Our target is a protein from Bacillota that contains an N-acetyltransferase domain, and the sequence used may cover just one domain: MVENFVIVPLTTEDREQACRVFEQTIPEAFAAEGLGHLIEDIREEVDGKRKLVNAALGAASSSDPHGKGKTAGESPVLFLVAKIGREVVGTISYGPCGKETRDCTRNALDEVGELGSLYVLPAYQGQGIGAALIEAMAKALQERGIERFCLDSGYKRAQQKWLRKFGEPYVVAKDYWGPGQDHMVWLCQVGDYVVRR

We started from this nanobody: DVQLVESGGGVVQPGGSLRLSCVASGYTVSLFSMGWYRQAPGKEREKVAHITRDGDTEYADSAKGRFTISRDESKNTVYLQMNSLRPEDTAAYYCRAAAARIIGEYWGQGTLVTVSS

A model of the two together, with the target as the first chain:
Amino acid sequence: MVENFVIVPLTTEDREQACRVFEQTIPEAFAAEGLGHLIEDIREEVDGKRKLVNAALGAASSSDPHGKGKTAGESPVLFLVAKIGREVVGTISYGPCGKETRDCTRNALDEVGELGSLYVLPAYQGQGIGAALIEAMAKALQERGIERFCLDSGYKRAQQKWLRKFGEPYVVAKDYWGPGQDHMVWLCQVGDYVVRR
Amino acid sequence: DVQLVESGGGVVQPGGSLRLSCVASGYTVSLFSMGWYRQAPGKEREKVAHITRDGDTEYADSAKGRFTISRDESKNTVYLQMNSLRPEDTAAYYCRAAAARIIGEYWGQGTLVTVSS
Repeated sequence: MVENFVIVPLTTEDREQACRVFEQTIPEAFAAEGLGHLIEDIREEVDGKRKLVNAALGAASSSDPHGKGKTAGESPVLFLVAKIGREVVGTISYGPCGKETRDCTRNALDEVGELGSLYVLPAYQGQGIGAALIEAMAKALQERGIERFCLDSGYKRAQQKWLRKFGEPYVVAKDYWGPGQDHMVWLCQVGDYVVRR
Repeated sequence: DVQLVESGGGVVQPGGSLRLSCVASGYTVSLFSMGWYRQAPGKEREKVAHITRDGDTEYADSAKGRFTISRDESKNTVYLQMNSLRPEDTAAYYCRAAAARIIGEYWGQGTLVTVSS
């Protein structure tokens, strides 16, 4: 493992560097598929992650807890960053399930929050930072009394990784994105991913 | 396997109108950013119109005010309404679907539009 990295909640000071993680990792993922020329599609994806960062920062700064209850079926938006010194080198998020998860599960997981936005800068990949981000998020969820999370993927490379990490999917929607392009949803117990030692 | 099928092309006089359709099979159009592109003989393929998954639209300068992209999810179809057609609109028109969630891009086979007197 790289020494000196820490995992902390996203703060306003981290906004620009977290967005820089998206700006570096998302184009690399497209380039790895021979699709680096899709500049507008890459920009659209990066902008979506910027909006998520801004939403997470807005929720964190709210001084109005709206009393004891949350709206039924809503999950909090949480965003963690991995840092080396002052540099953000990785991200992970948790929030309400996206369109694909709702569609593929027929809304069965509407009250279960979804992990996403898991990125590690290319120079720091392969050093256990991704696994540490998942473990840190699981710990943060456990501390909030959240017992389950989901995640989804239609991207074949991510599916191979998540099959190894999370095991058998909760749902496999065959050909969801077209012939040969399945969508997978995992439903996981938070306690299985909390490091206790 | 035909995935995106365009239709509605043909020969039309200047000032006329055509509506192109792109029927998707095996793809749900609301999951994708959809677009219309065109390629005149000897020229590079160029974007004409685009609609995001959220319904936001964009147009090339040459198409603004004359062309309209729309989506009908019940028919799994994307349309390009082309009004006030000009000879320079003559091209093969292609439907495109793209989704960042799978890092994927798909094209139809094209439909020919000829604008001539």

Both chains are numbered sequentially, without antibody numbering. Every structure and verdict you will meet was computed, and no affinity was measured.

Let's look at the site. The target's helices offered a row of acids, among them Glu33, Glu40, Asp41, Glu44 and Glu100, with Asp152 on a strand. It also offered nonpolar surface at Ala29, Phe30, Leu35 and Leu38, and aromatic loop residues at Tyr155, Tyr176 and Trp177. The starting nanobody met several of the acids with lysine and arginine, while its CDR1 and CDR3 gathered around Trp177.

Each design added a mutation to the parent sequence, meaning the best one so far. Mutations always refer to the nanobody.

## Design 1: L31K

L31K was a much poorer predicted binder than the parent sequence. Leu31, in CDR1, had rested against the target's Tyr176 and Trp177, and with lysine no reliable complex emerged. A charged side chain probably made a poor substitute for leucine's fit against those rings.

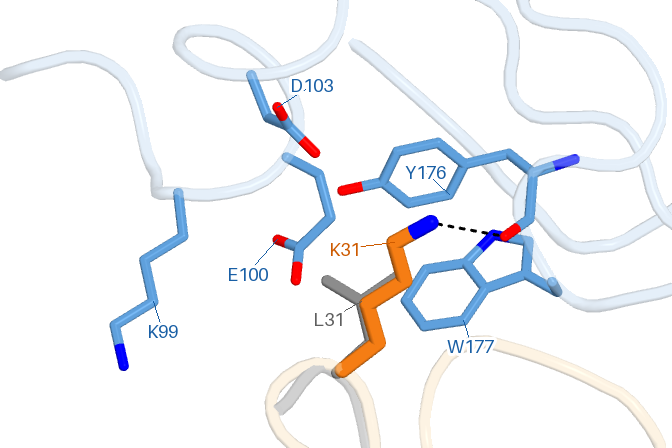
L31K near the target's Tyr176 and Trp177, with the old side chain in gray, the new one in orange and target residues in blue. Here and below, any dashes link polar atoms that lie close in one sampled model; only those that persist from model to model count as bonds in the text.

## Design 2: A98L

A98L, in CDR3, was computed to be strongly unfavorable. Ala98 had only grazed the target's Asp41, and the leucine version could not be placed with confidence. So slight a contact does not explain the loss.

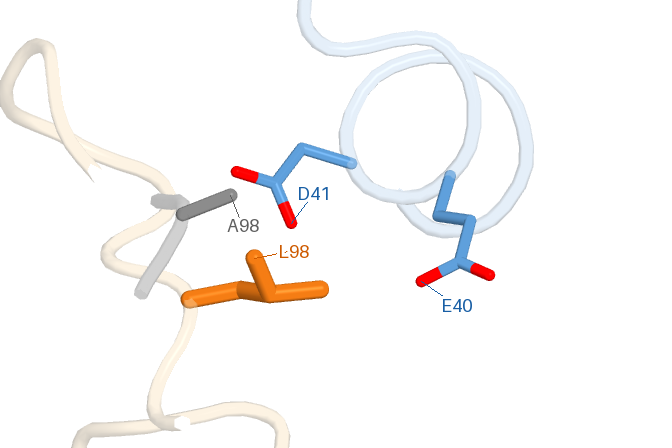
A98L beside the target's Glu40 and Asp41.

## Design 3: L31I

L31I gave a poorer predicted binder, with no dependable binding mode. Isoleucine is as hydrophobic as leucine but branches closer to the backbone, so the target's Tyr176 and Trp177 seemed to need a particular shape as well.

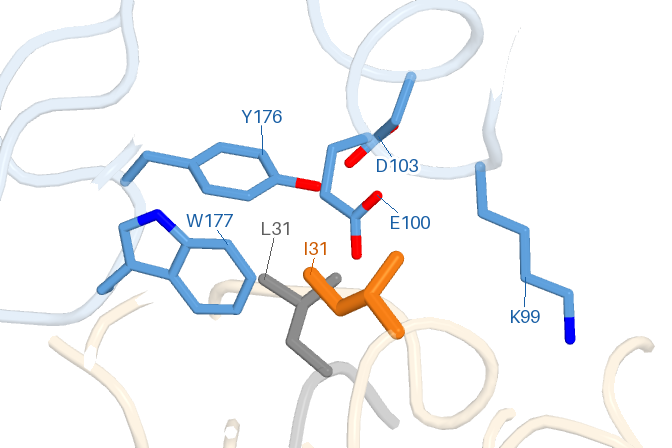
L31I with the target's Tyr176 and Trp177.

## Design 4: A100P

A100P was computed to be highly unfavorable. The nanobody's Ala100, in CDR3, had nestled against the target's Phe30 and Glu45, and proline left the docking uncertain. Its ring adds bulk and restricts the backbone, either of which might have disturbed a close fit.

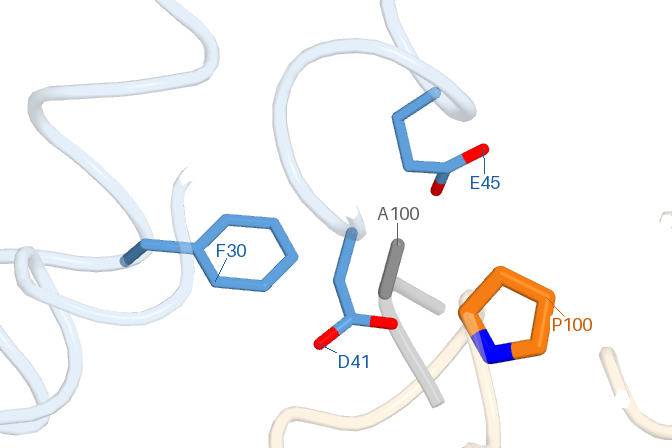
A100P near the target's Phe30, Asp41 and Glu45.

## Design 5: R101L

With R101L we had a far poorer predicted binder. Arg101, in CDR3, had formed salt bridges with the target's Glu100 and Asp152 while lying against Trp177. Leucine cannot pair with acids, which likely explains why no convincing complex remained.

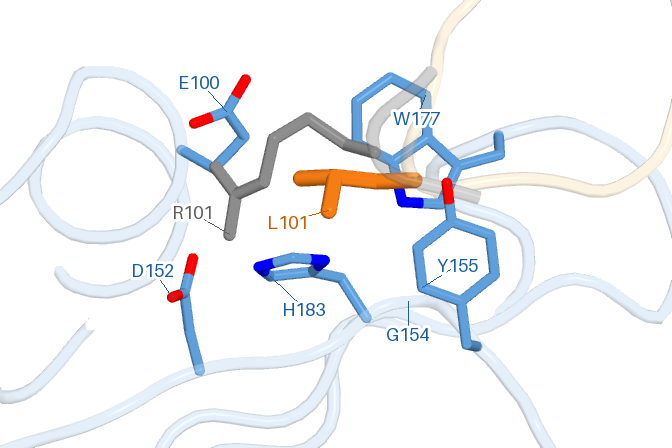
R101L among the target's Glu100, Asp152 and Trp177.

## Design 6: F32R

F32R was computed to be very unfavorable. Phe32, in CDR1, had leaned on the target's Trp177, whereas the arginine variant found no trustworthy placement. Arginine can stack on tryptophan, but apparently could not stand in for phenylalanine here.

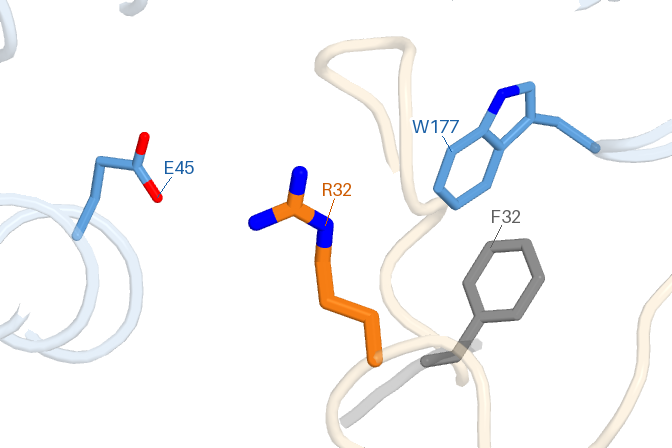
F32R, overlaid on the parent sequence's pose, with the target's Glu45 and Trp177.

## Design 7: A100Y

A100Y, too, was a much poorer predicted binder. Where alanine had fitted against the target's Phe30 and Glu45, tyrosine yielded no reliable arrangement. Its large, polar-tipped ring was presumably hard to accommodate.

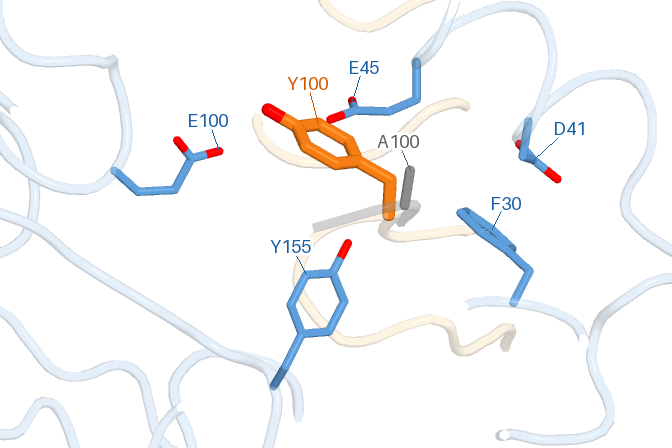
A100Y near the target's Phe30, Glu45 and Tyr155.

## Design 8: F32L

The computed effect of F32L was unfavorable, and the binding mode became uncertain. Leucine kept the hydrophobic character of the residue facing the target's Trp177, which suggests that the ring's size or flatness also mattered.

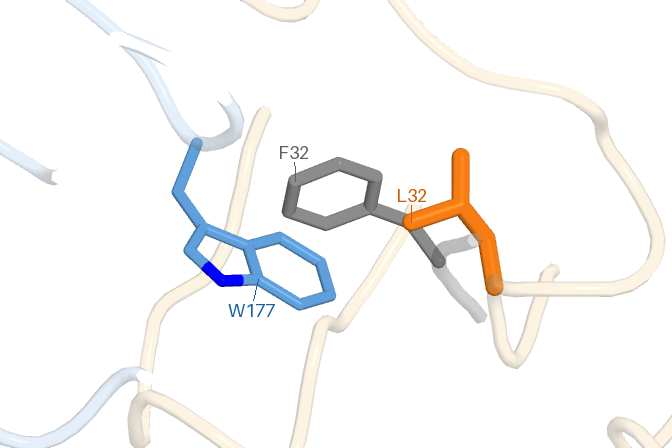
F32L next to the target's Trp177.

## Design 9: A100F

A100F made a poorer predicted binder. The phenylalanine kept alanine's contacts with the target's Phe30 and Glu45 and reached Ile26. The nanobody's Arg101 also gained a backbone hydrogen bond with the target's Tyr155, and its Glu58 no longer sat near the like-charged Glu40.

Those apparent gains do not explain the result. Taken with proline and tyrosine, it suggested that this position suited a small residue.

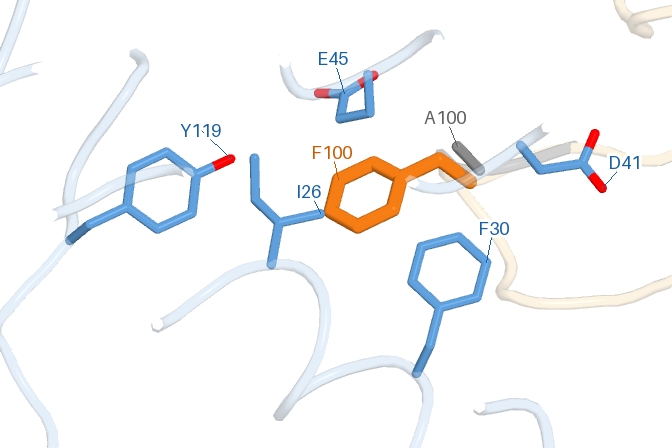
A100F with the target's Ile26, Phe30 and Glu45.

## Design 10: I103V

I103V was computed to be sharply unfavorable. Ile103, in CDR3, had lain among the target's Ala29, Phe30, Glu33 and Tyr155. Valine is just one carbon smaller, yet it gave no credible complex, perhaps because it underfilled that patch.

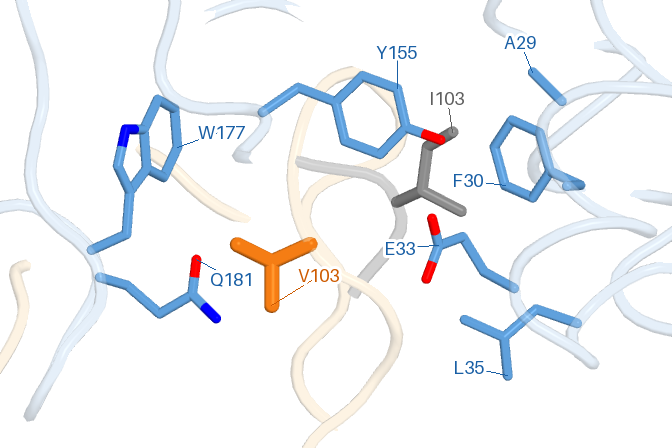
I103V, overlaid on the parent sequence's pose, with the target's Ala29, Phe30, Glu33 and Tyr155.

## Design 11: R53L

R53L was a poorer predicted binder. Arg53, in CDR2, had paired with the target's Glu100, while leucine made no lasting contact. The hydrogen bond from the nanobody's Ser33 to the target's Glu44 vanished too. The acidic surface seemed to favor a positive partner here.

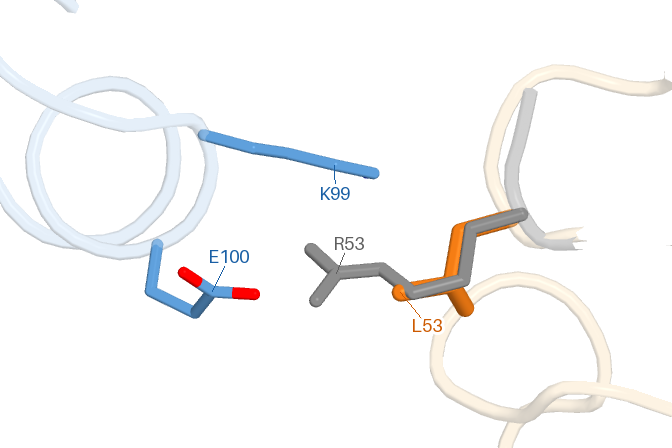
R53L near the target's Lys99 and Glu100.

## Design 12: E105L

E105L was a better predicted binder and became the parent sequence. In CDR3, Glu105 had rested on the target's Leu38, and leucine touched both Leu38 and Leu35. The nanobody's His50 also gained a hydrogen bond with the target's Glu40. The likely lesson is that a nonpolar patch preferred a nonpolar partner, especially on an otherwise acidic face.

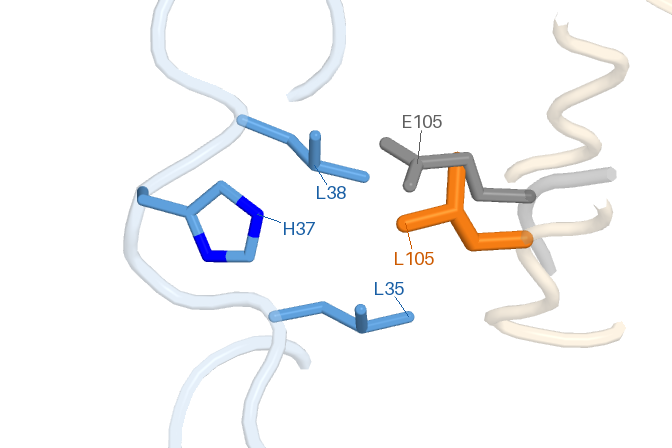
E105L beside the target's Leu35, His37 and Leu38.

## Design 13: L31K

L31K, now on top of E105L, was computed to be strongly unfavorable. Leu31 had still been lying against the target's Tyr176 and Trp177, and lysine again left the complex unresolved. The CDR3 change had evidently not relaxed this preference.

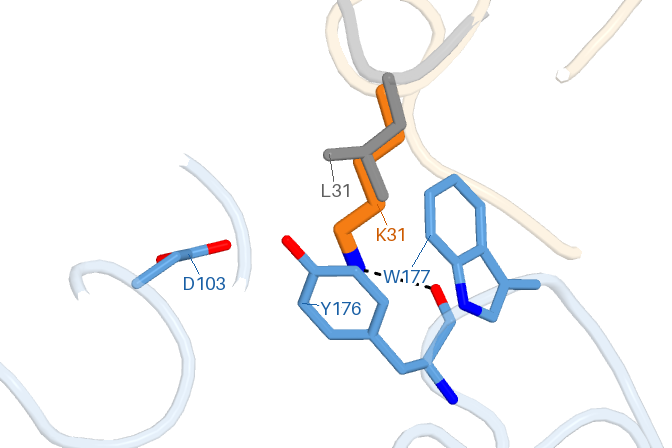
L31K with the target's Asp103, Tyr176 and Trp177.

## Design 14: I102T

I102T produced a far poorer predicted binder. Ile102, in CDR3, had sat against the target's Gly154, Trp177 and Gln181, and threonine gave no secure placement. Being smaller and more polar, it probably covered that surface badly.

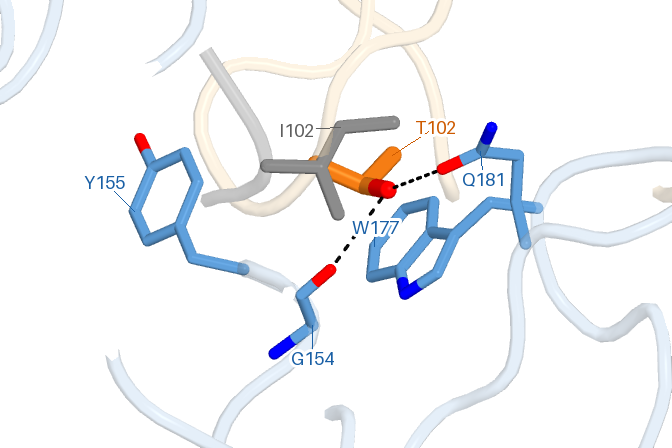
I102T among the target's Gly154, Trp177 and Gln181.

## Design 15: F32V

The computation found F32V highly unfavorable. Phenylalanine's contact with the target's Trp177 gave way to an uncertain complex. Arginine, leucine and valine had now all fallen short, pointing to a role for the ring, whether in contact or in shaping CDR1.

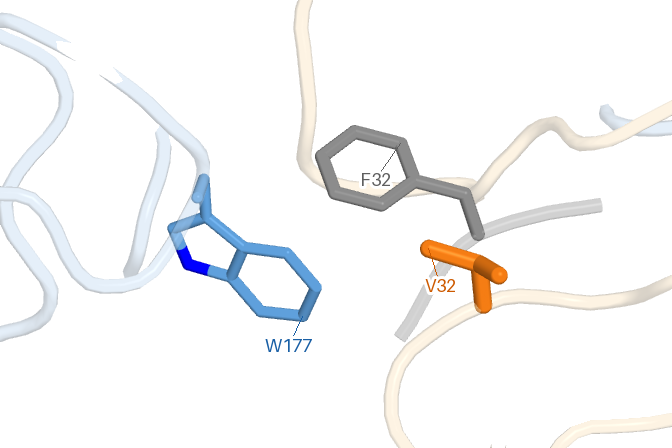
F32V next to the target's Trp177.

## Design 16: G104R

G104R was computed to be favorable, and the parent sequence now carried E105L/G104R. Gly104, in CDR3, had merely brushed the target's Leu35, while arginine formed a salt bridge with Glu33. That pairing plausibly outweighed what the nanobody's Lys47 and His50 lost, namely their contacts with the target's Glu40.

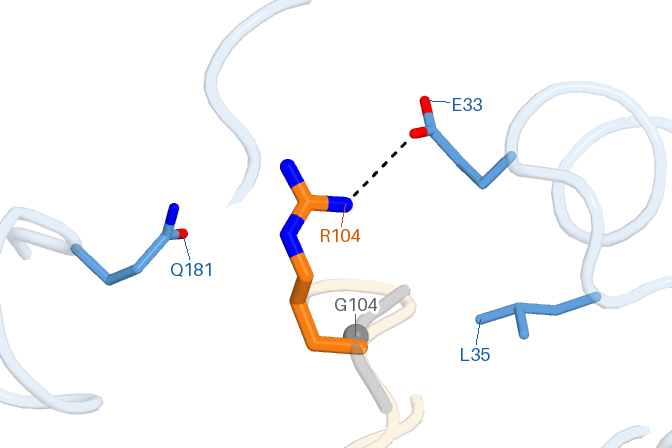
G104R near the target's Glu33, Leu35 and Gln181.

## Design 17: Y27A

Y27A gave a better predicted binder and was kept. Tyr27, in CDR1, had pressed against the target's Trp177 and Gly178, which alanine scarcely reached. The nanobody's Phe32 also lost its hold on Trp177. These losses do not explain the improvement, and they caution us against crediting Phe32's value to that contact alone.

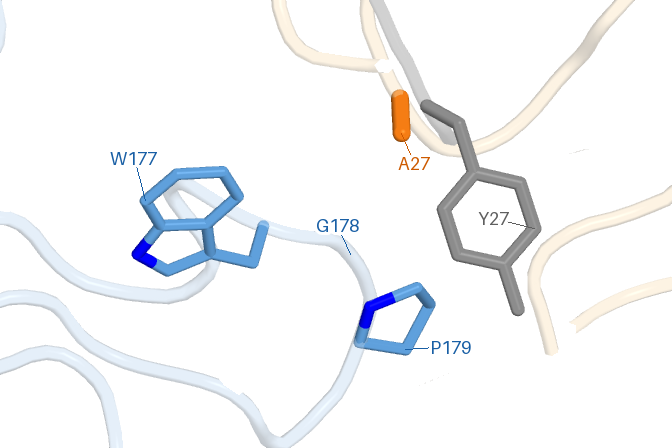
Y27A with the target's Trp177, Gly178 and Pro179.

## Design 18: A98L

A98L, added to E105L/G104R/Y27A, was computed to be favorable and was retained. Leucine settled against the target's Asp41, which alanine had only skimmed, and the nanobody's Ile103 gained contact with the target's Leu35. Closer packing may account for the gain.

Recall that this mutation was strongly unfavorable in the starting nanobody. Its effect depended on the background, though we cannot tell which intervening mutation mattered.

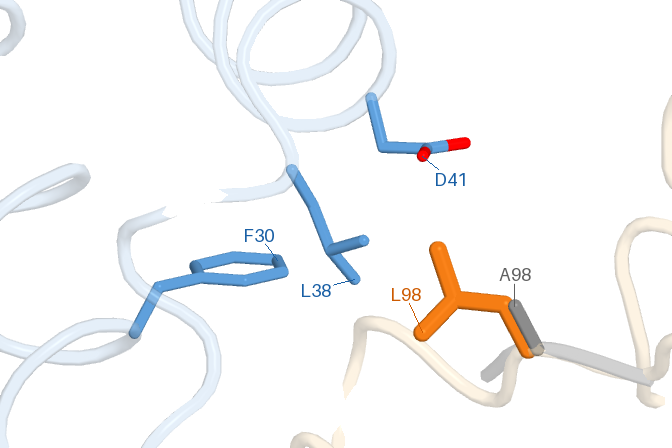
A98L near the target's Phe30, Leu38 and Asp41.

## What this target wants

The best design carried Y27A/A98L/G104R/E105L and was a far better predicted binder than the start, with a confidently modelled interface: DVQLVESGGGVVQPGGSLRLSCVASGATVSLFSMGWYRQAPGKEREKVAHITRDGDTEYADSAKGRFTISRDESKNTVYLQMNSLRPEDTAAYYCRALAARIIRLYWGQGTLVTVSS

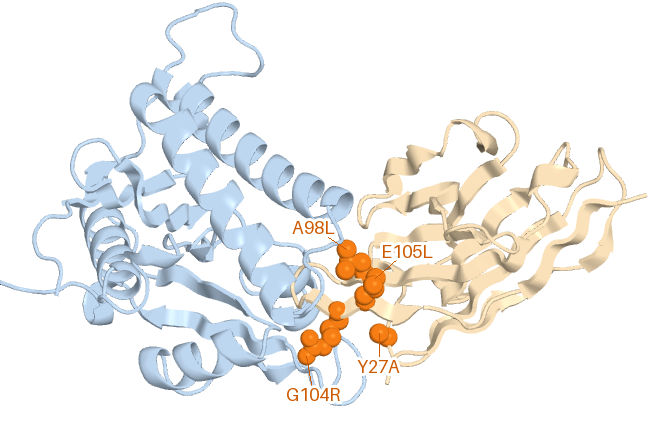
The whole final complex, with the target in pale blue, the nanobody in pale orange and side chains that differ from the start as orange spheres.

So what should we take home? The predictions favor positive side chains facing the target's acids: Arg101 at Glu100 and Asp152, and Arg53 at Glu100. Lys47 at Glu40 and Arg96 at Asp41 fit this pattern but were never mutated. Arginine was also favored at the nanobody's position 104, although its bridge to the target's Glu33 was not among the final model's main contacts.

The predictions also favor hydrophobic side chains of the right shape. The nanobody's Leu31 and Ile102 met the target around Trp177, its Ile103 covered the target's Ala29 and Phe30, and its Leu105 met the target's Leu35 and Leu38. On the nanobody, phenylalanine was preferred at 32 and alanine at 27 and 100, while leucine at 98 helped only in the later background.

They argue against charge at 31 or 32, proline or aromatic rings at 100, and trading Arg53 or Arg101 for leucine. Above all, they warn against reshaping or shrinking Leu31, Phe32, Ile102 and Ile103, where even modest changes weakened predicted binding.